Mutating a minibinder against ribosomal protein L17

The target was 50S ribosomal protein L17 from the Parcubacteria group, a component of the large subunit of the bacterial ribosome.

Target sequence: MFSIKRKFHRKVGQRRNFVRILAHDLIMHERMETTDARAREVRPVVEKLVTIAKRQQLASLRLLLRRLPVDAANKLYYDIAPKYKERKGGYLRIVKMSGYRKRDAAQKAVVSFV

Starting design, a 90-residue minibinder: DEDDLREVRRIARRAYRASRDGRRVTVRGRFRGDEFRLRVRRNGAYDSFVAEARLRDDNQIVHLFAKRNRDGELIAYLDYRGERFKVRVD

Predicted starting complex, target first:
């Protein structure tokens, strides 16, 4: 799964910062409008973090802090993740935005916690 | 236990007030016979803070997180010796 993605060339720092910013905003607002491509990129990252947070151990919070700003890590750990105790995945929903689309415009979507 | 929740609220309120005075402050906490000094940090633009202390006897971590919810209520969570408490502070 993630080992295949690690084989792709990527820009160090820029991708990490980009994903971290998106994850931070999604966790803090619990809903985010963005491009469909960005939503699909951030969803698996945040769902993995929810799985880590669901363990509800302080060691899990420490792992989250390596990946997220302090406020997002704590919110995910204390507020969001406990809601999904009985769910085994699928914590995020992506809904493409309806309406008129320009031919060269990026498809917009809303990603949110279910 | 109502007495426990009242003490957690008191600790969280002190930490909240301290967080408004600066980014990093220490406050004294007392709970179930333990005395500890919480190091308080406010992070982000989301009106939240964290506080942490290490218990003298066994180095266990006391960890507090608080944020305002959408209704403007300050909600705090305290992890203490493997137990978690959740309180509305104000």
């Amino acid at each position: 799964m993630f080992s295949i993605k690690r084989k792709f060339h990527r820009k160090v720092g820029q991708r990490r910062n980009f994903v971290r910013i998106l994850a931070h905003d999604l966790i803090m607002h619990e809903r985010m409008e963005t491009t469909d491509a960005r939503a699909r990129e951030v969803r698996p990252v945040v769902e993995k973090l929810v799985t880590i947070a669901k363990r509800q151990q302080l060691a899990s919070l420490r792992l989250l802090l390596r990946r997220l700003p302090v406020d997002a890590a704590n919110k995910l750990y204390y507020d969001i993740a406990p809601k999904y105790k009985e769910r085994k995945g699928g914590y995020l929903r992506i809904v493409k935005m309806s309406g008129y689309r320009k031919r060269d415009a990026a498809q917009k979507a809303v990603v949110s916690f279910v | 236990d109502e007495d426990d929740l009242r003490e957690v609220r008191r600790i969280a309120r002190r930490a909240y007030r301290a967080s408004r005075d600066g980014r990093r402050v220490t406050v004294r906490g007392r709970f179930r016979g333990d005395e500890f000094r919480l190091r308080v940090r406010r992070n982000g633009a989301y009106d939240s803070f964290v506080a942490e202390a290490r218990l003298r006897d066994d180095n266990q971590i006391v960890h507090l997180f608080a944020k305002r919810n959408r209704d403007g209520e300050l909600i705090a969570y305290l992890d203490y010796r493997g137990e978690r408490f959740k309180v509305r502070v104000d």

The site was mostly helical, with target H24, M28 and H29 forming one patch and the stretch from target V70 to D79 forming another. All structures and binding effects described here were computed, and none was measured in an experiment.

The starting binder reached the first patch with Y46, on a loop, and met the second with its strands. Binder V50 lay against target V70 and N74, binder F65 covered target N74, K75 and Y78, and binder K67 formed a salt bridge with target D79. Binder H63, Y77, D79 and R84 also gathered around target Y78. Both chains had a Y77 and a D79; mutation positions always refer to the binder.

The first mutant combined F to L at position 65, Y to F at position 77, D to V at position 79 and R to D at position 84, and it ranked lower than the starting design. It could not be placed reliably on the target, so its new contacts were unknown. All four original strand residues had touched target Y78, and binder R84 had also hydrogen-bonded to target Q56 and Y77. Disturbing this cluster was a plausible cause, though no single mutation could be blamed.

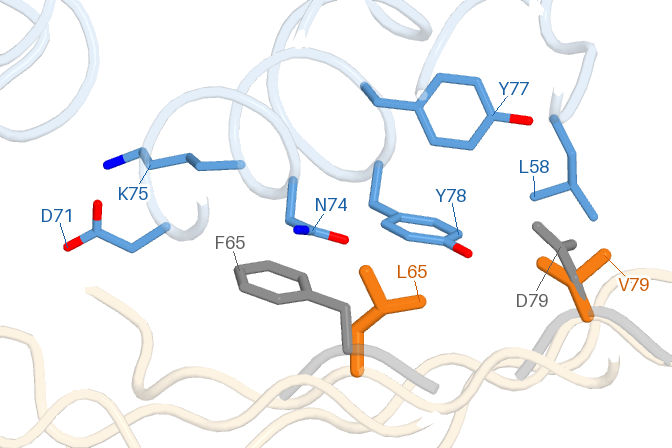
F to L at position 65 and D to V at position 79, overlaid on the earlier pose, with old side chains in gray, new ones in orange and target residues, including N74, K75 and Y78, in blue. The close-ups each come from a single predicted structure, whose polar contacts are dashed; the text follows the consensus of the predictions, so the two can differ.

The next mutant, also made from the starting design, carried S to N at position 48, V to I at position 50, K to D at position 67 and Y to M at position 77. The set was predicted to impair binding, and no dependable model of the complex emerged. Aspartate at position 67 would have replaced the salt bridge to target D79 with like charges, although it might have suited nearby target K75. Altered packing against target V70, N74 and Y78 could also have contributed.

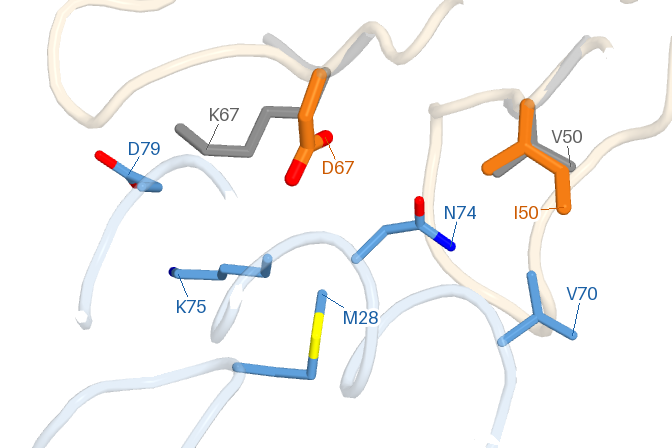
K to D at position 67 and V to I at position 50, overlaid on the earlier pose near target V70, N74, K75 and D79.

Y to W at position 77, on strand 5, was predicted to stabilize the complex. The tyrosine had rested against target Y78. Tryptophan kept that contact, reached target D79 and hydrogen-bonded to the backbone of target Y78, suggesting that its broader ring and NH donor suited this spot. Elsewhere, binder S48 and F65 engaged target D71, binder H63 drew away from target L61, and binder K67 gave up its salt bridge while gaining contact with target M28. This mutant became the running best.

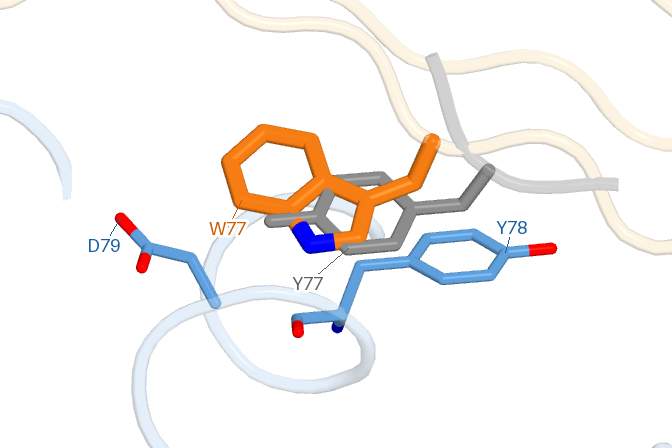
Y to W at position 77, beside target Y78 and D79.

With binder W77 carried forward, N to K at position 43, S to F at position 48, F to W at position 65 and D to F at position 79 together ranked far lower. Binder N43 and S48 had both hydrogen-bonded to target D71, and binder D79 to target Y78. The phenylalanines could not make such bonds, and the added bulk may have crowded the interface, but the binder's placement was too uncertain to tell.

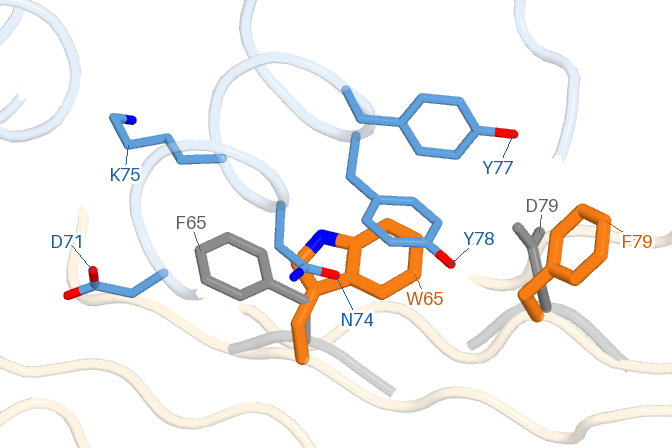
F to W at position 65 and D to F at position 79, overlaid on the earlier pose near target D71, N74, K75 and Y78.

Another mutant joined Y to R at position 46, D to Y at position 47, L to F at position 64 and A to E at position 66. It was predicted to be very harmful and gave no trustworthy bound arrangement. Of the replaced residues, only Y46 had made consistent contact, with target H24, M28 and H29. Its loss was one suspect, although the three strand mutations might have disturbed the binder's own fold.

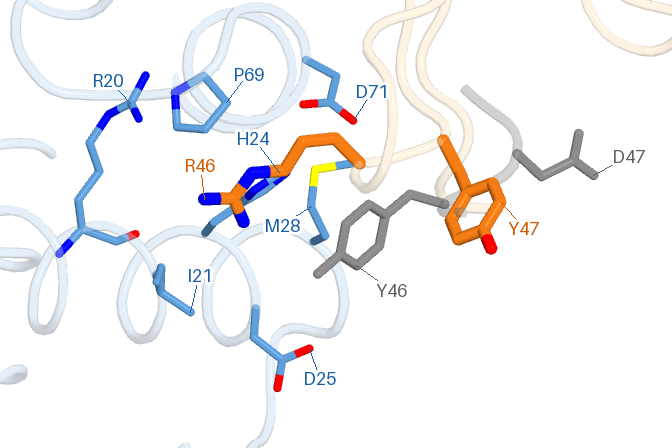
Y to R at position 46 and D to Y at position 47, overlaid on the earlier pose near target H24, D25, M28 and D71.

F to K at position 65, on strand 4, was predicted to destabilize the complex severely. The phenylalanine had spanned target D71, N74, K75 and Y78, whereas the lysine mutant had no well-defined position on the target. A flexible, charged chain probably could not replace a flat nonpolar ring, and it would also have brought positive charge near target K75.

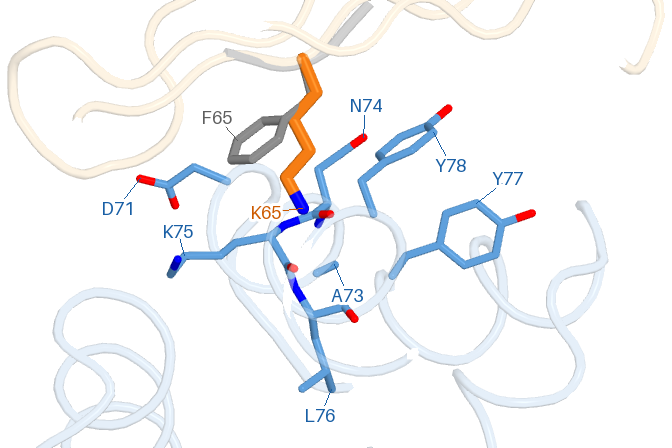
F to K at position 65, overlaid on the earlier pose near target D71, N74, K75 and Y78.

A mutant with Y to P at position 46, V to T at position 50, H to Q at position 63 and L to F at position 78 ranked far below the running best. Its contacts could not be assigned. Proline removed the ring that had met target H24, M28 and H29, and threonine put a hydroxyl where valine had packed against target V70 and N74. Either could have mattered. Binder H63 had only grazed the target and binder L78 had no consistent contact, but neither could be ruled out.

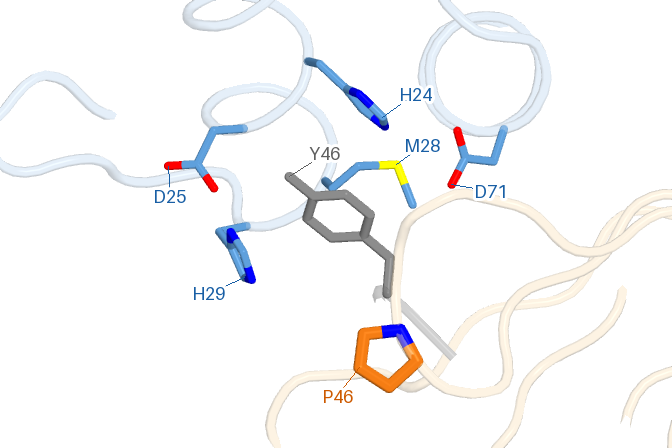
Y to P at position 46, overlaid on the earlier pose near target H24, D25, M28 and H29.

Y to R at position 46, this time alone, was predicted to impair binding. The tyrosine's contacts with target H24, M28 and H29 disappeared, and arginine found no lasting partner. Binder N43 and S48 also lost their hydrogen bonds to the target D71 side chain. Binder N43 bonded to that residue's backbone instead and binder I61 met target L58, suggesting that the binder had shifted once its loop let go.

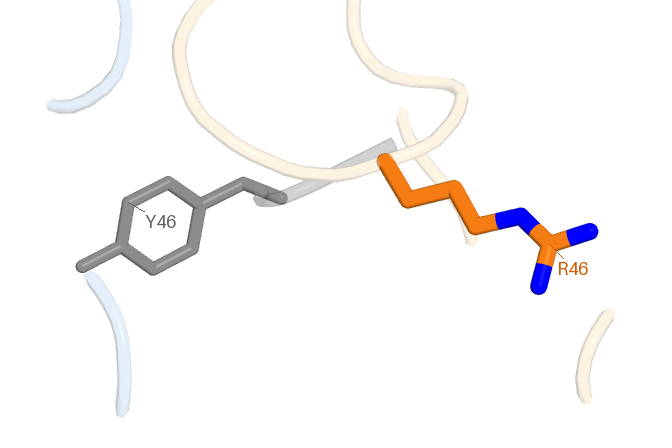
Y to R at position 46, with the earlier binder overlaid on the mutant's pose.

D to E at position 79, on strand 5, was predicted to be strongly harmful. The aspartate had touched and hydrogen-bonded to target Y78, while the glutamate mutant yielded no reliable complex. Since the charge was unchanged, the extra methylene may have pushed the carboxylate out of bonding position, leaving a poorly satisfied charge beside the ring.

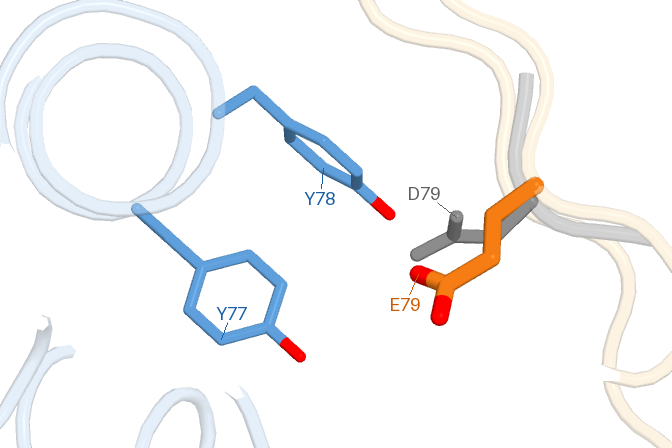
D to E at position 79, overlaid on the earlier pose beside target Y77 and Y78.

With F to Q at position 65, the design ranked much lower. Glutamine's contacts could not be established, but the result suggested that charge alone had not explained the lysine mutant. A neutral polar side chain also appeared unable to replace the ring's packing across the target helix.

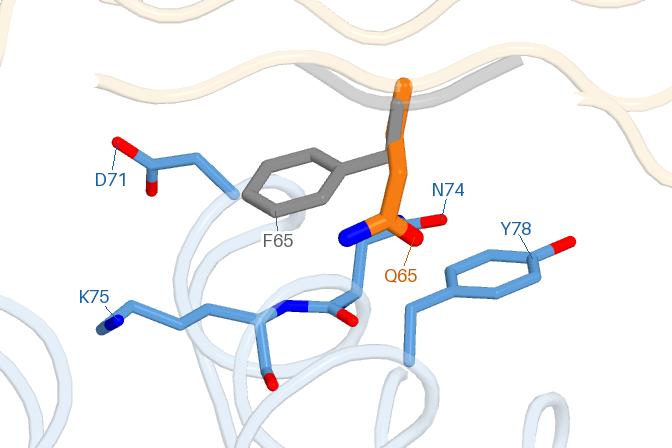
F to Q at position 65, overlaid on the earlier pose near target D71, N74, K75 and Y78.

F to R at position 65 was predicted to impair binding greatly, and again the bound arrangement was unresolved. Arginine has a flat end group, but it is charged and costly to remove from water. Like lysine and glutamine, it probably lacked the nonpolar surface that phenylalanine had laid against target N74, K75 and Y78.

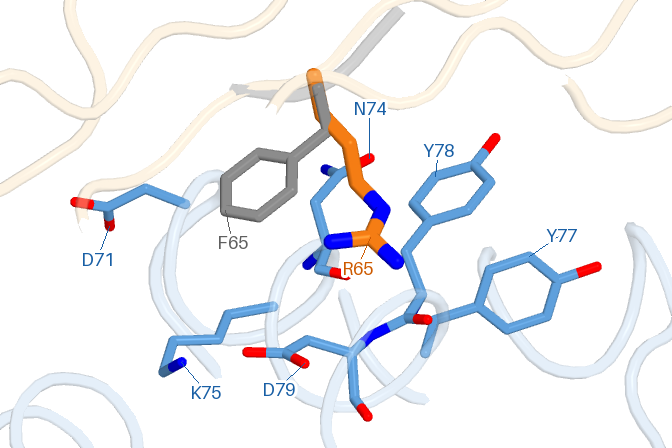
F to R at position 65, overlaid on the earlier pose near target N74, K75, Y78 and D79.

R to K at position 70, in a loop, was predicted to be harmless, ranking about level with the running best. Arginine had hydrogen-bonded to the backbone of target H29, and lysine made no persistent contact. Binder K67 left target M28 and recovered its salt bridge with target D79, while binder S48 and F65 lost contacts with target D71. These changes were presumably minor or offsetting. The mutation was not kept.

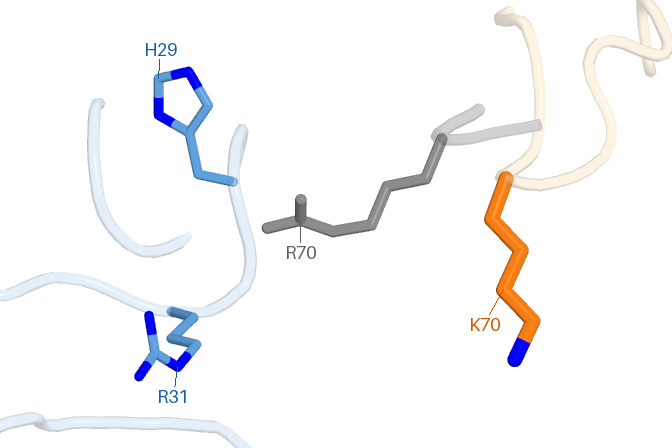
R to K at position 70, near target H29 and R31.

H to E at position 63, on strand 4, ranked far lower. Histidine had only brushed target L58, L61 and Y78, and the mutant could not be positioned with confidence, so the contacts did not explain the size of the effect. One possibility was that a negative charge was poorly tolerated beside these largely nonpolar residues.

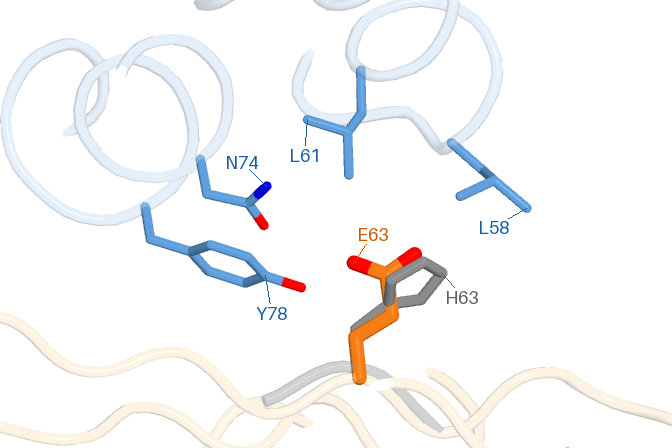
H to E at position 63, overlaid on the earlier pose near target L58, L61, N74 and Y78.

D to M at position 79 was predicted to improve binding greatly. Methionine gave up the aspartate's hydrogen bond to target Y78 but still packed against that residue, and binder H63 now supplied a hydrogen bond to it. Binder V50 also reached target D71, and binder R84 bonded to target Y77. A flexible, uncharged side chain may have suited the tyrosine ring where the similarly long but charged glutamate had not. The mutant, carrying W77 and M79, became the running best.

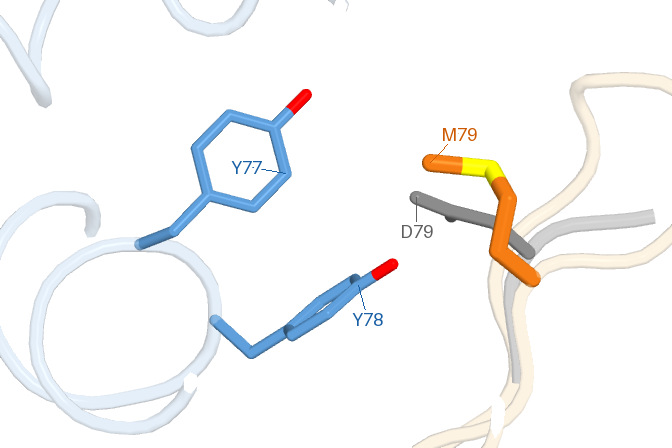
D to M at position 79, beside target Y77 and Y78.

On that background, Y to L at position 46 was predicted to destabilize the complex substantially. The tyrosine had been lying against target H24, D25, M28 and H29 and hydrogen-bonding to D25. Leucine held none of these contacts, and binder S48 and V50 lost their links to target D71 and N74, respectively. Hydrophobicity alone seemed insufficient without the reach of the ring and its hydroxyl.

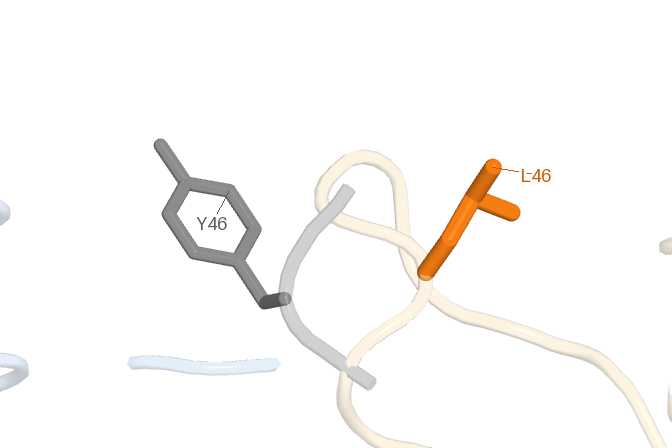
Y to L at position 46, with the earlier binder overlaid on the mutant's pose.

Y to E at position 46 ranked far below the running best. Of the tyrosine's partners, glutamate kept only a glancing contact with target M28, and its charge may have been repelled by target D25. Binder S48 and V50 again lost contacts, and binder R54 came close to the like-charged target R62. As with arginine and leucine, removing the ring appeared to unsettle the interface well beyond the loop.

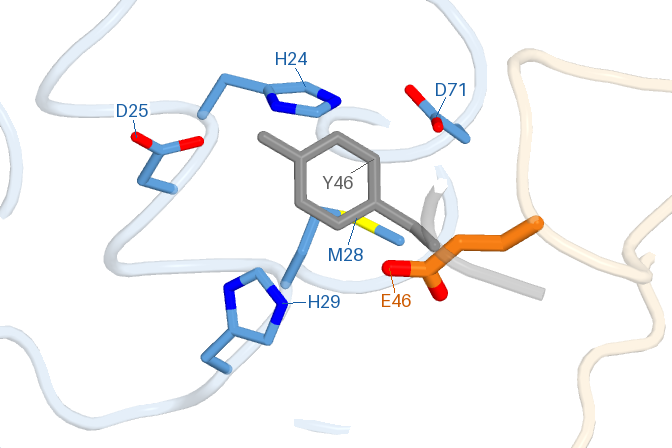
Y to E at position 46, with target H24, D25, M28, H29 and D71.

The next mutant combined E to D at position 35, K to F at position 67, W to Y at position 77 and M to D at position 79. Together they were predicted to be helpful, and all were carried forward. Binder K67 had touched target M28 and K75 and bonded to the M28 backbone. Phenylalanine instead lay against target K75 and D79, plausibly adding packing while removing a positive charge near K75. The restored binder Y77 hydrogen-bonded to target D79 in place of tryptophan's bond to the target Y78 backbone, and the restored binder D79 took back the bond to target Y78 from binder H63. Position 35, on strand 2, had no regular target contact before or after. The separate contributions were not resolved.

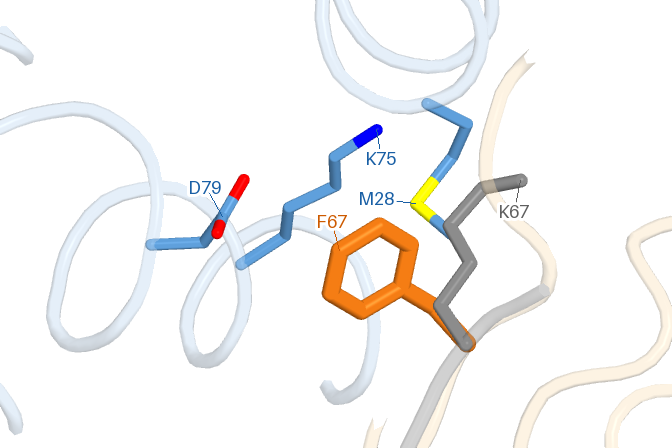
K to F at position 67, near target M28, K75 and D79.

That mutant was the best design overall, with a confidently predicted interface, and it ranked far higher than the start.

Final sequence: DEDDLREVRRIARRAYRASRDGRRVTVRGRFRGDDFRLRVRRNGAYDSFVAEARLRDDNQIVHLFAFRNRDGELIAYLDYRGERFKVRVD

Because positions 77 and 79 had reverted, it differed from the start only by E to D at position 35 and K to F at position 67. Its place at the interface made binder F67 the likelier source of the gain, but neither mutation was tested alone.

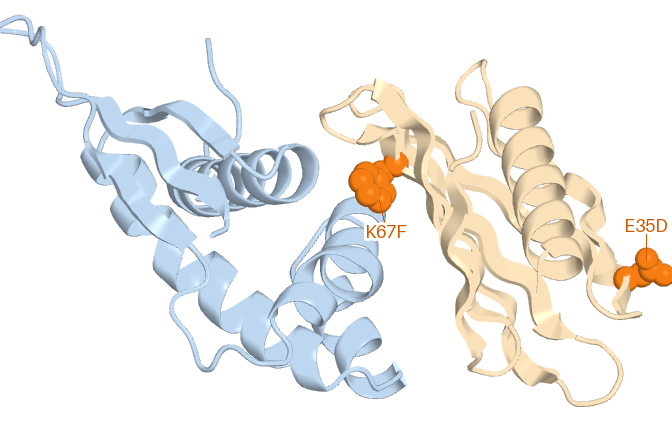
The whole final complex, with the target in pale blue, the binder in pale orange and the side chains that differ from the start as orange spheres.

For this target, the predictions favored two aromatic anchors on the binder: a loop tyrosine at position 46 against target H24, D25, M28 and H29, and a phenylalanine at position 65 across target D71, N74 and K75. The best design supported them with small polar side chains, N43 and S48, bonding to target D71, a compact nonpolar V50 against target V70 and N74, and an uncharged ring at position 67 over target K75 and D79. Around target Y78, the predictions favored an aromatic hydrogen-bond donor at binder position 77 and either methionine or a short, hydrogen-bonding aspartate at position 79, with binder R84 bonding to target Q56 and Y77. Binder W77 and M79 ranked higher alongside K67 but were never tried with F67. The changes to avoid, by these predictions, were nonaromatic replacements for binder Y46, polar or charged side chains at position 65, and glutamate at position 63 or 79.